# Changing a nanobody against an NAD(P)H-hydrate epimerase

The target, an NAD(P)H-hydrate epimerase from Oscillospiraceae (possibly one domain of it): MKLASAAQMKELDRQAIEERGIPSIELMERAASGIAETVAGLLPRRSGKCRTAVLCGAGNNGGDGIAAARLLHLRGIRVRAFLAGSYEKLTPDALEMTRRLSECGVELEPFDPDSADQRAWVLGADVCVDALFGVGLSRDIAPESPYAPAVDWMNESRGTVVAADIASGVAADSGRVLGRAVRADRTVTFSLA

The starting binder, a nanobody of 120 residues: QVQLQESGGGLVQAGGSLRLSCAASGSISRIVRNDWDRQAPGKQRELVATIYLDGTAKYADSVKGRFTISRDNAKNTVYLQMNSLKPEDTAVYYCNAMDDVRGYDFEEYWGQGTQVTVSS

Folding the sequences together gives this model.
Amino acid sequence: MKLASAAQMKELDRQAIEERGIPSIELMERAASGIAETVAGLLPRRSGKCRTAVLCGAGNNGGDGIAAARLLHLRGIRVRAFLAGSYEKLTPDALEMTRRLSECGVELEPFDPDSADQRAWVLGADVCVDALFGVGLSRDIAPESPYAPAVDWMNESRGTVVAADIASGVAADSGRVLGRAVRADRTVTFSLA
Amino acid sequence: QVQLQESGGGLVQAGGSLRLSCAASGSISRIVRNDWDRQAPGKQRELVATIYLDGTAKYADSVKGRFTISRDNAKNTVYLQMNSLKPEDTAVYYCNAMDDVRGYDFEEYWGQGTQVTVSS
């Protein structure tokens, strides 16, 4: 699989939607399937009490995570999904994947940096999925940002961290750390259809 | 509660075939995964085959190409078709169902097992 810059990835997504007629929600489902397969491969085949935490932003990278949470749940993998951001800012595809997640019996939980329950889940997870940001991140993650504790919790977690697209807080074009960065153990890059 | 009943075990000559069935009854919500395990005398339990709700199946390397897991949702039954049987396949076979109880939890149910004996 060939890695591409942020601009190249946006152009390839545009080409798939506009020129090849693939609905954007179908691209998200394909990305989510890749994430789900990667997570499943890191867990024992009988995952038992193993936990997965999915940290989502409101953009389409978050939508990939939300969709992946549904796919994991429907395979009998214990998963919780957390939204670092507001529901009102969910993109149309991310909102649709939120609806599908709710329909399968899992709620997209608002990320709460003061929740001991959420913290215990994330820090104790066997796998964390970083779906906070993708190749579109261009600004530093400020310490007061709701994303900062989400980044910190994933870095403190005992589990394997899987980044959807690129580790959050790392600039896609340069690799520079944008204030704070997730230290990912694996990165799932999306194949171009 | 969900109850699982295996059937179809027995004695078969090497090279032969058997089809195991596992019928689920009771208060089924949504079975997202079924497994077949086996345990030979003195050996650890082995995960032999898995089928997920979407129909995707996975197998232990020792049975790939010879065993096929399938399910019939109308009958709440999962099957294990076992072809080209070898003496090494001799074991008690157990079925498992993972039922979605909503949220991030699942309930796991096991059958009592059915004996498969493959003679040389």

The site on the target included a loop bearing Arg45 and Arg46 and a stretch from His73 to Arg80, where a helix led through a loop into a strand. Cys104, Gly105 and Trp121 lay at the site too. It was an arginine-rich surface, and the nanobody met it with all three CDR loops and part of its framework. Residues are numbered sequentially along each chain, without an antibody numbering scheme.

Every structure and every effect on binding described here was predicted by computation, and none was measured. Each design was made from the best one so far, called the working design, and compared with it.

1. The first design combined M98R and R102G in CDR3. Met98 had packed against target Gly76, while Arg102 had only grazed target Gly105. As I read the prediction, the pair was a gain for binding, and it became the working design. Arg98 hydrogen-bonded to the backbone of Gly76. Gly102 made no lasting contact, and neighbouring Gly103 lost its hydrogen bonds to target His73 and Gly105. Arginine's long side chain suits exposed backbone carbonyls, which may explain the gain, but neither change was tested alone.

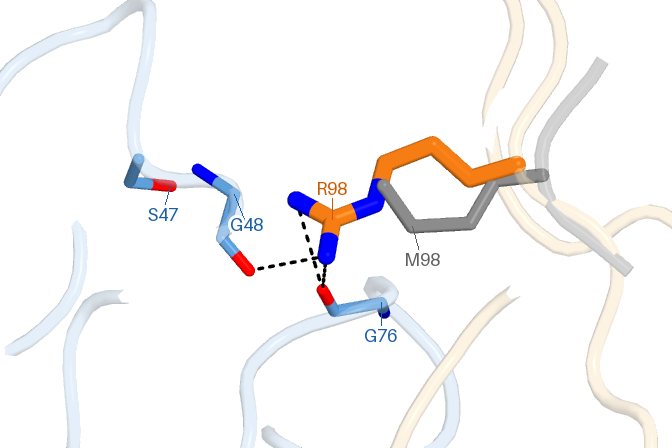
M98R near target Ser47, Gly48 and Gly76, with the old side chain in gray, the new one in orange and target residues in blue. Throughout, dashed lines are the polar contacts of just the one model drawn; the text follows the consensus of the predictions, so the two can differ.

2. D105Q and F106S altered adjacent CDR3 residues. Asp105 had formed a salt bridge with target Arg78, and Phe106 had rested on target His73, Gly76, Ile77 and Arg78. Per the model, the pair probably lowered affinity greatly, and it was dropped. No reliable bound arrangement emerged, so new contacts could not be read. Removing a charge partner and a broad aromatic surface together plausibly left the loop without an anchor.

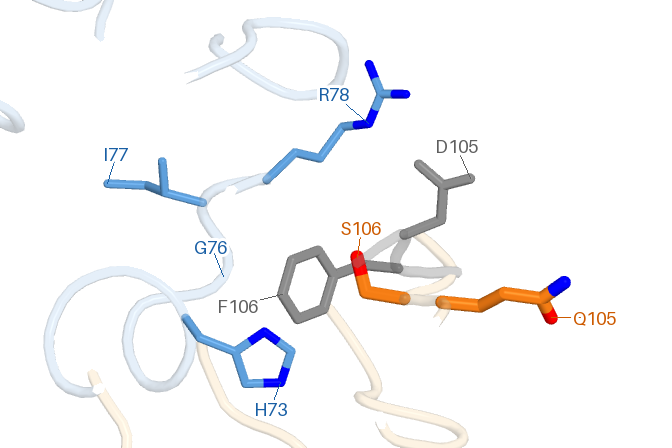
D105Q and F106S, overlaid on the working design's pose, with target His73, Gly76, Ile77 and Arg78.

3. T56Y and K58W put aromatic rings into CDR2. Thr56 had brushed target Arg75. Lys58 had formed a salt bridge with target Glu37 while sitting near the like charge of Arg75. Predicted affinity was about maintained, and the working design stayed as it was. Tyr56 still only brushed Arg75, and Trp58 packed on target Arg45. Elsewhere, binder Arg98 gained packing on Gly76 and Gly103 regained its backbone bond to Gly105, while Glu108 lost its salt bridge to target Arg46. Gains and losses may have cancelled.

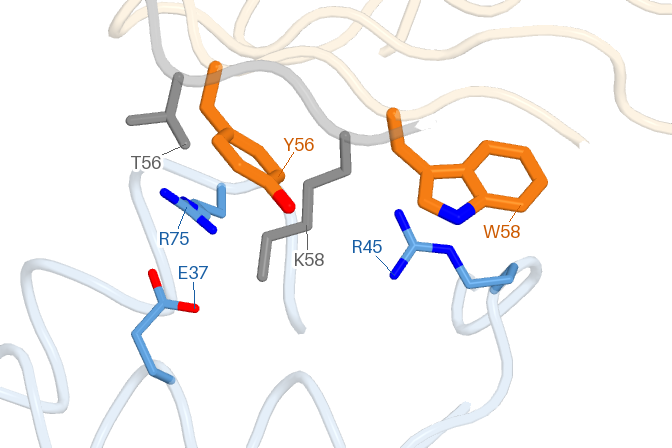
T56Y and K58W with target Glu37, Arg45 and Arg75.

4. D105M and F106S replaced the aspartate paired with target Arg78 and the phenylalanine lying across target His73 and Gly76 to Arg78. The way I see it, this was a large predicted loss for binding, and it was set aside. The model could not place the binder with confidence. Methionine, like glutamine in design 2, offered Arg78 no negative charge, but both designs also carried Ser106, so the blame could not be divided.

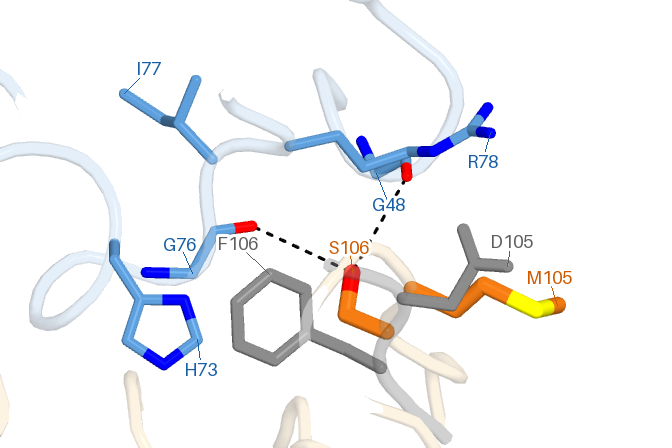
D105M and F106S with target Gly48, His73, Gly76, Ile77 and Arg78.

5. D35E in CDR1 came with D54G in CDR2. Asp35 had formed a salt bridge with target Arg46, and Asp54 another with target Arg75. According to the model, the pair probably weakened binding sharply, so it was not kept. Glu35 preserved the bridge to Arg46, although binder Glu108 lost its own, and Gly54 had no steady hold on the target. The missing charge at 54 could have been responsible, as could the extra length at 35 crowding the acidic groups around Arg46.

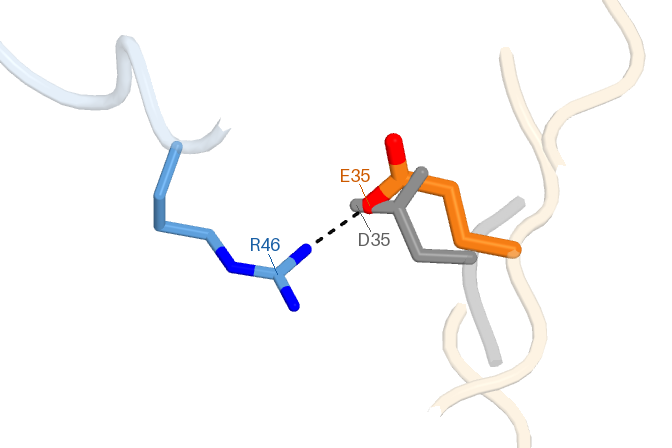
D35E beside target Arg46.

6. Y52H was a single change in CDR2, where Tyr52 had packed on target Arg75. Computed affinity decreased relative to the working design, which was retained. His52 still packed on Arg75, so the contacts alone did not explain the loss. A likely reason is that tyrosine's larger, electron-rich ring makes a better partner for arginine's flat, positive end.

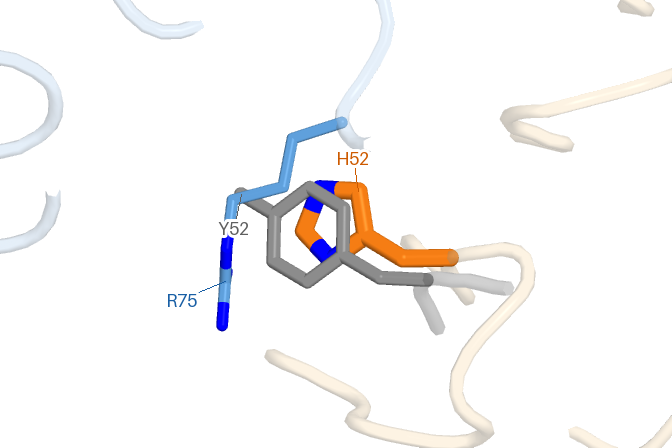
Y52H beside target Arg75.

7. D105N and F106Y each made a small chemical alteration, to the aspartate bridging target Arg78 and to the ring packed on target His73, Gly76, Ile77 and Arg78. I read the result as a large loss in predicted binding, and the design was discarded. Asn105 made only glancing contact with Arg78. Tyr106 kept the packing and added hydrogen bonds to His73 and to the backbone of His73 and Ile77. Asparagine has nearly aspartate's shape without its charge, which made the broken salt bridge a suspect.

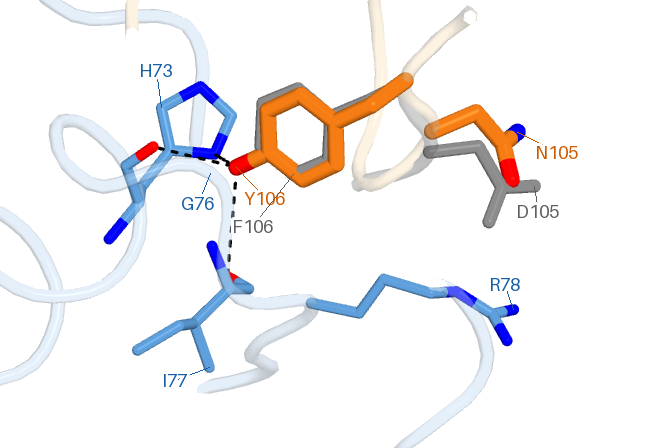
D105N and F106Y with target His73, Gly76, Ile77 and Arg78.

8. F106Y alone added a hydroxyl to the ring that lay on target His73, Gly76, Ile77 and Arg78. Per the model, it probably lowered affinity, and Phe106 stayed. Tyr106 packed and hydrogen-bonded as in design 7. New hydrogen bonds need not pay off, because a buried hydroxyl must give up its water and find room, and either cost may have applied here. Design 7 differed only by D105N and fared worse still, which suggested that the charge of Asp105 mattered in its own right.

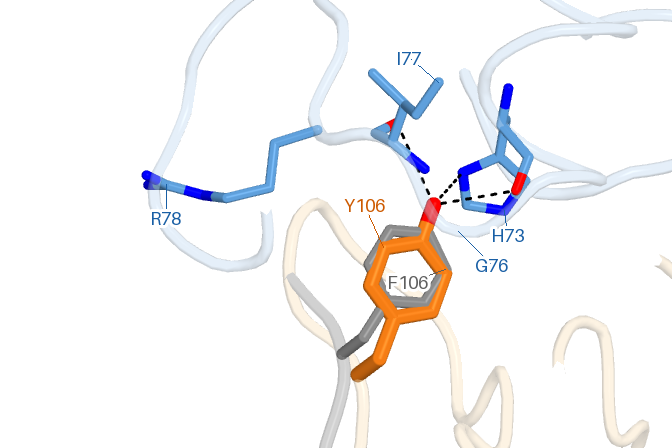
F106Y with target His73, Gly76, Ile77 and Arg78.

9. Y52Q and R98L replaced the ring on target Arg75 and the arginine bonded to the backbone of target Gly76. Against the working design, expected affinity fell steeply, and neither change was carried forward. The model found no dependable way to seat the binder. Glutamine has no aromatic face and leucine's side chain cannot donate a hydrogen bond, so two separate holds may have failed at once.

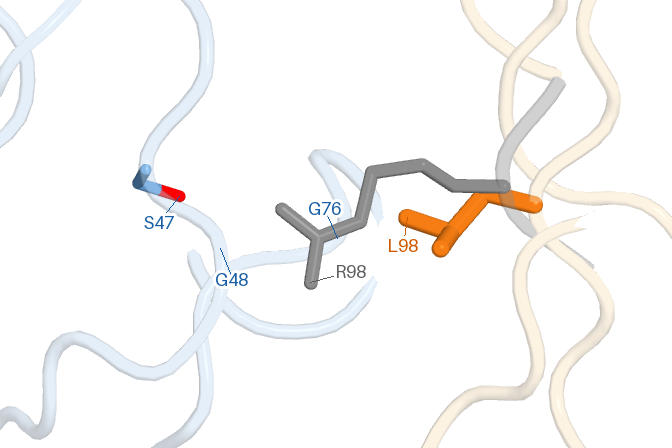
R98L with target Ser47, Gly48 and Gly76.

10. R30M in CDR1 was paired with Y52L. Arg30 had hydrogen-bonded to the backbone of target Cys104, and Tyr52 had lain against target Arg75. To my eye, the prediction showed a heavy loss for binding, and the working design stood. The binder's placement was too uncertain to interpret. Every replacement of Tyr52 had now accompanied a loss, consistent with a preference for its ring, though R30M may have contributed here.

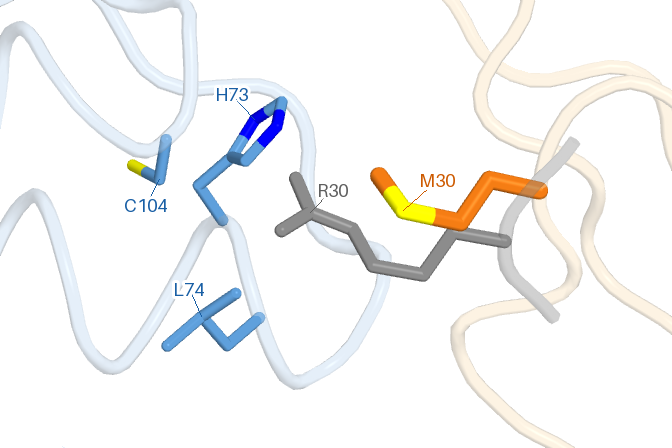
R30M with target His73, Leu74 and Cys104.

11. D99Q removed a negative charge from CDR3, at a residue with no steady contact with the target. The model indicated that it probably boosted affinity, and this became the working design. Gln99 made no steady contact either. Next door, Arg98 gained packing on target Gly76, while binder Glu108 lost its salt bridge to Arg46. The same shifts had appeared in designs that did not improve, so the contacts left the gain unexplained. An indirect effect on loop shape was one possibility.

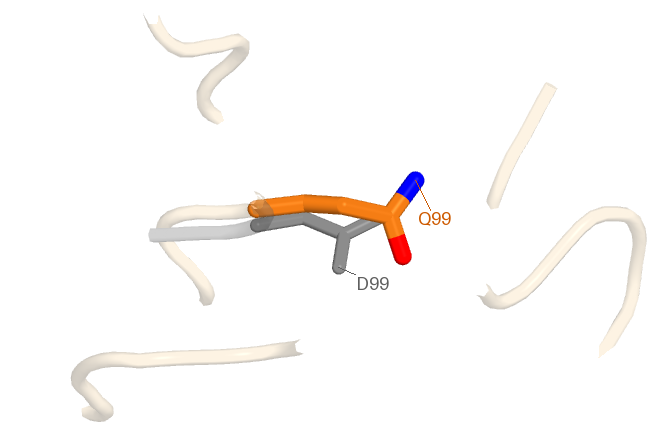
D99Q, with no target residue near enough to be drawn.

12. K58Y in CDR2 came with D100S in CDR3. In the working design, Lys58 sat near the like charge of target Arg75, and Asp100 hydrogen-bonded to target His73. Predicted affinity increased, and both changes joined the working design. Tyr58 packed on target Arg45, while Ser100 kept a hydrogen bond to His73 and also packed against it. Binder Gly103 recovered its backbone bond to target Gly105, though Arg30 and Thr50 lost their hydrogen bonds to Cys104 and Arg45, respectively. Less repulsion or a closer fit at His73 could have helped, but the two were not separated.

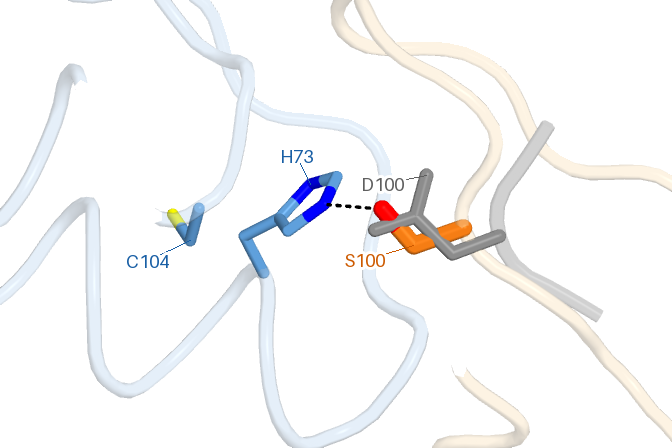
D100S with target His73 and Cys104.

13. D54E and T56F enlarged two CDR2 residues, both of which by now only skimmed target Arg75. The way I see it, the pair was a predicted loss for binding, and it was left behind. Glu54 just reached target Leu74, and Phe56 found no lasting partner. The added bulk apparently bought nothing, although such faint contacts did not show why the design did worse.

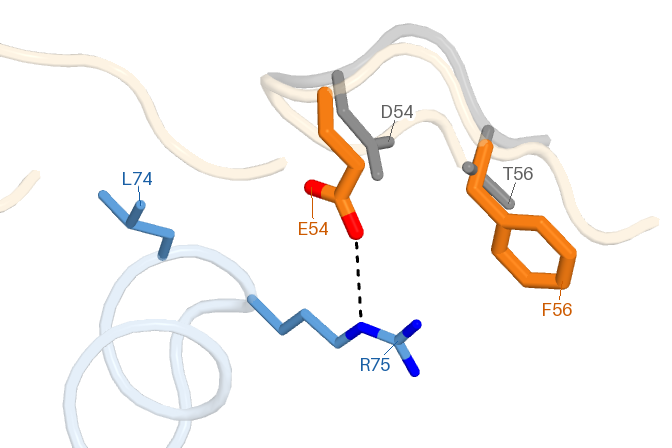
D54E and T56F with target Leu74 and Arg75.

14. D35E and F106H changed an aspartate bridging target Arg46 and the ring spanning target His73 and Gly76 to Arg78. Per the model, they probably reduced affinity, and they were not adopted. Glu35 kept the salt bridge. His106 hydrogen-bonded to His73 but no longer packed on Arg78. Elsewhere, binder Ser100 gained a bond to the backbone of target Cys104, Tyr58 lost its packing on Arg45, and Arg98 lost a backbone bond it had been making to target Gly48. A smaller, more polar ring may have covered the patch less well, but D35E, also present in design 5, could have shared the blame.

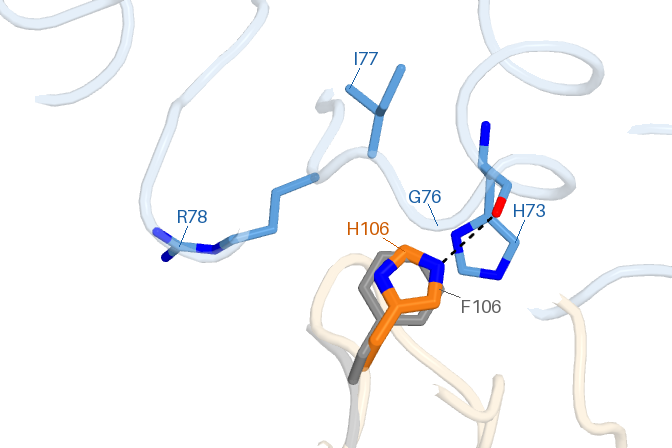
F106H with target His73, Gly76, Ile77 and Arg78.

15. Y58N put a small polar side chain in place of the ring packed on target Arg45. Modelled affinity held about level, and the working design kept Tyr58. Asn58 made only slight contact with Arg45. That packing therefore seemed dispensable, and was unlikely to be the main source of the gain in design 12.

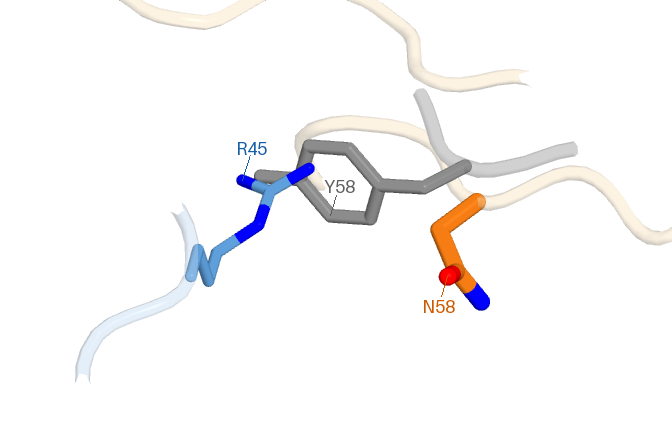
Y58N beside target Arg45.

The best design overall was design 12, carrying K58Y, M98R, D99Q, D100S and R102G. It was predicted to bind far better than the starting nanobody, with a confidently modelled interface.

Its sequence: QVQLQESGGGLVQAGGSLRLSCAASGSISRIVRNDWDRQAPGKQRELVATIYLDGTAYYADSVKGRFTISRDNAKNTVYLQMNSLKPEDTAVYYCNARQSVGGYDFEEYWGQGTQVTVSS

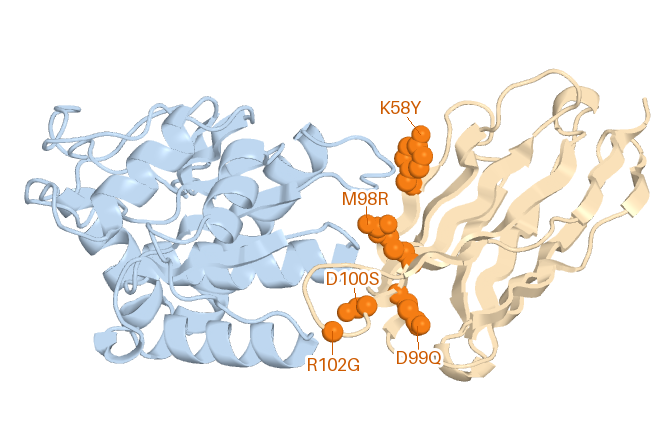
The whole final complex, with the target in pale blue, the binder in pale orange and the side chains that differ from the start as orange spheres.

For this target, the predictions favored a binder that met the arginines with well-placed acids and aromatic rings. The clearest preferences were for phenylalanine at 106 across target His73 and Gly76 to Arg78, aspartate at 105 paired with Arg78, and tyrosine at 52 against Arg75. Binder Asp35 and Asp37 paired with target Arg46, Trp110 packed on it, and Tyr104 lay on target Arg80 and Trp121, although none of these was tested alone.

Within CDR3, the predictions favored neutral glutamine at 99. They also favored arginine at 98 reaching the target backbone, serine at 100 against His73 and glycine at 102, each only as part of a pair of changes. Position 58 appeared tolerant. They argued against neutralizing Asp105, replacing Tyr52, or making the ring at 106 smaller or more polar, even when that added hydrogen bonds. With less certainty, they also argued against lengthening Asp35, replacing Asp54 or adding bulk at 56.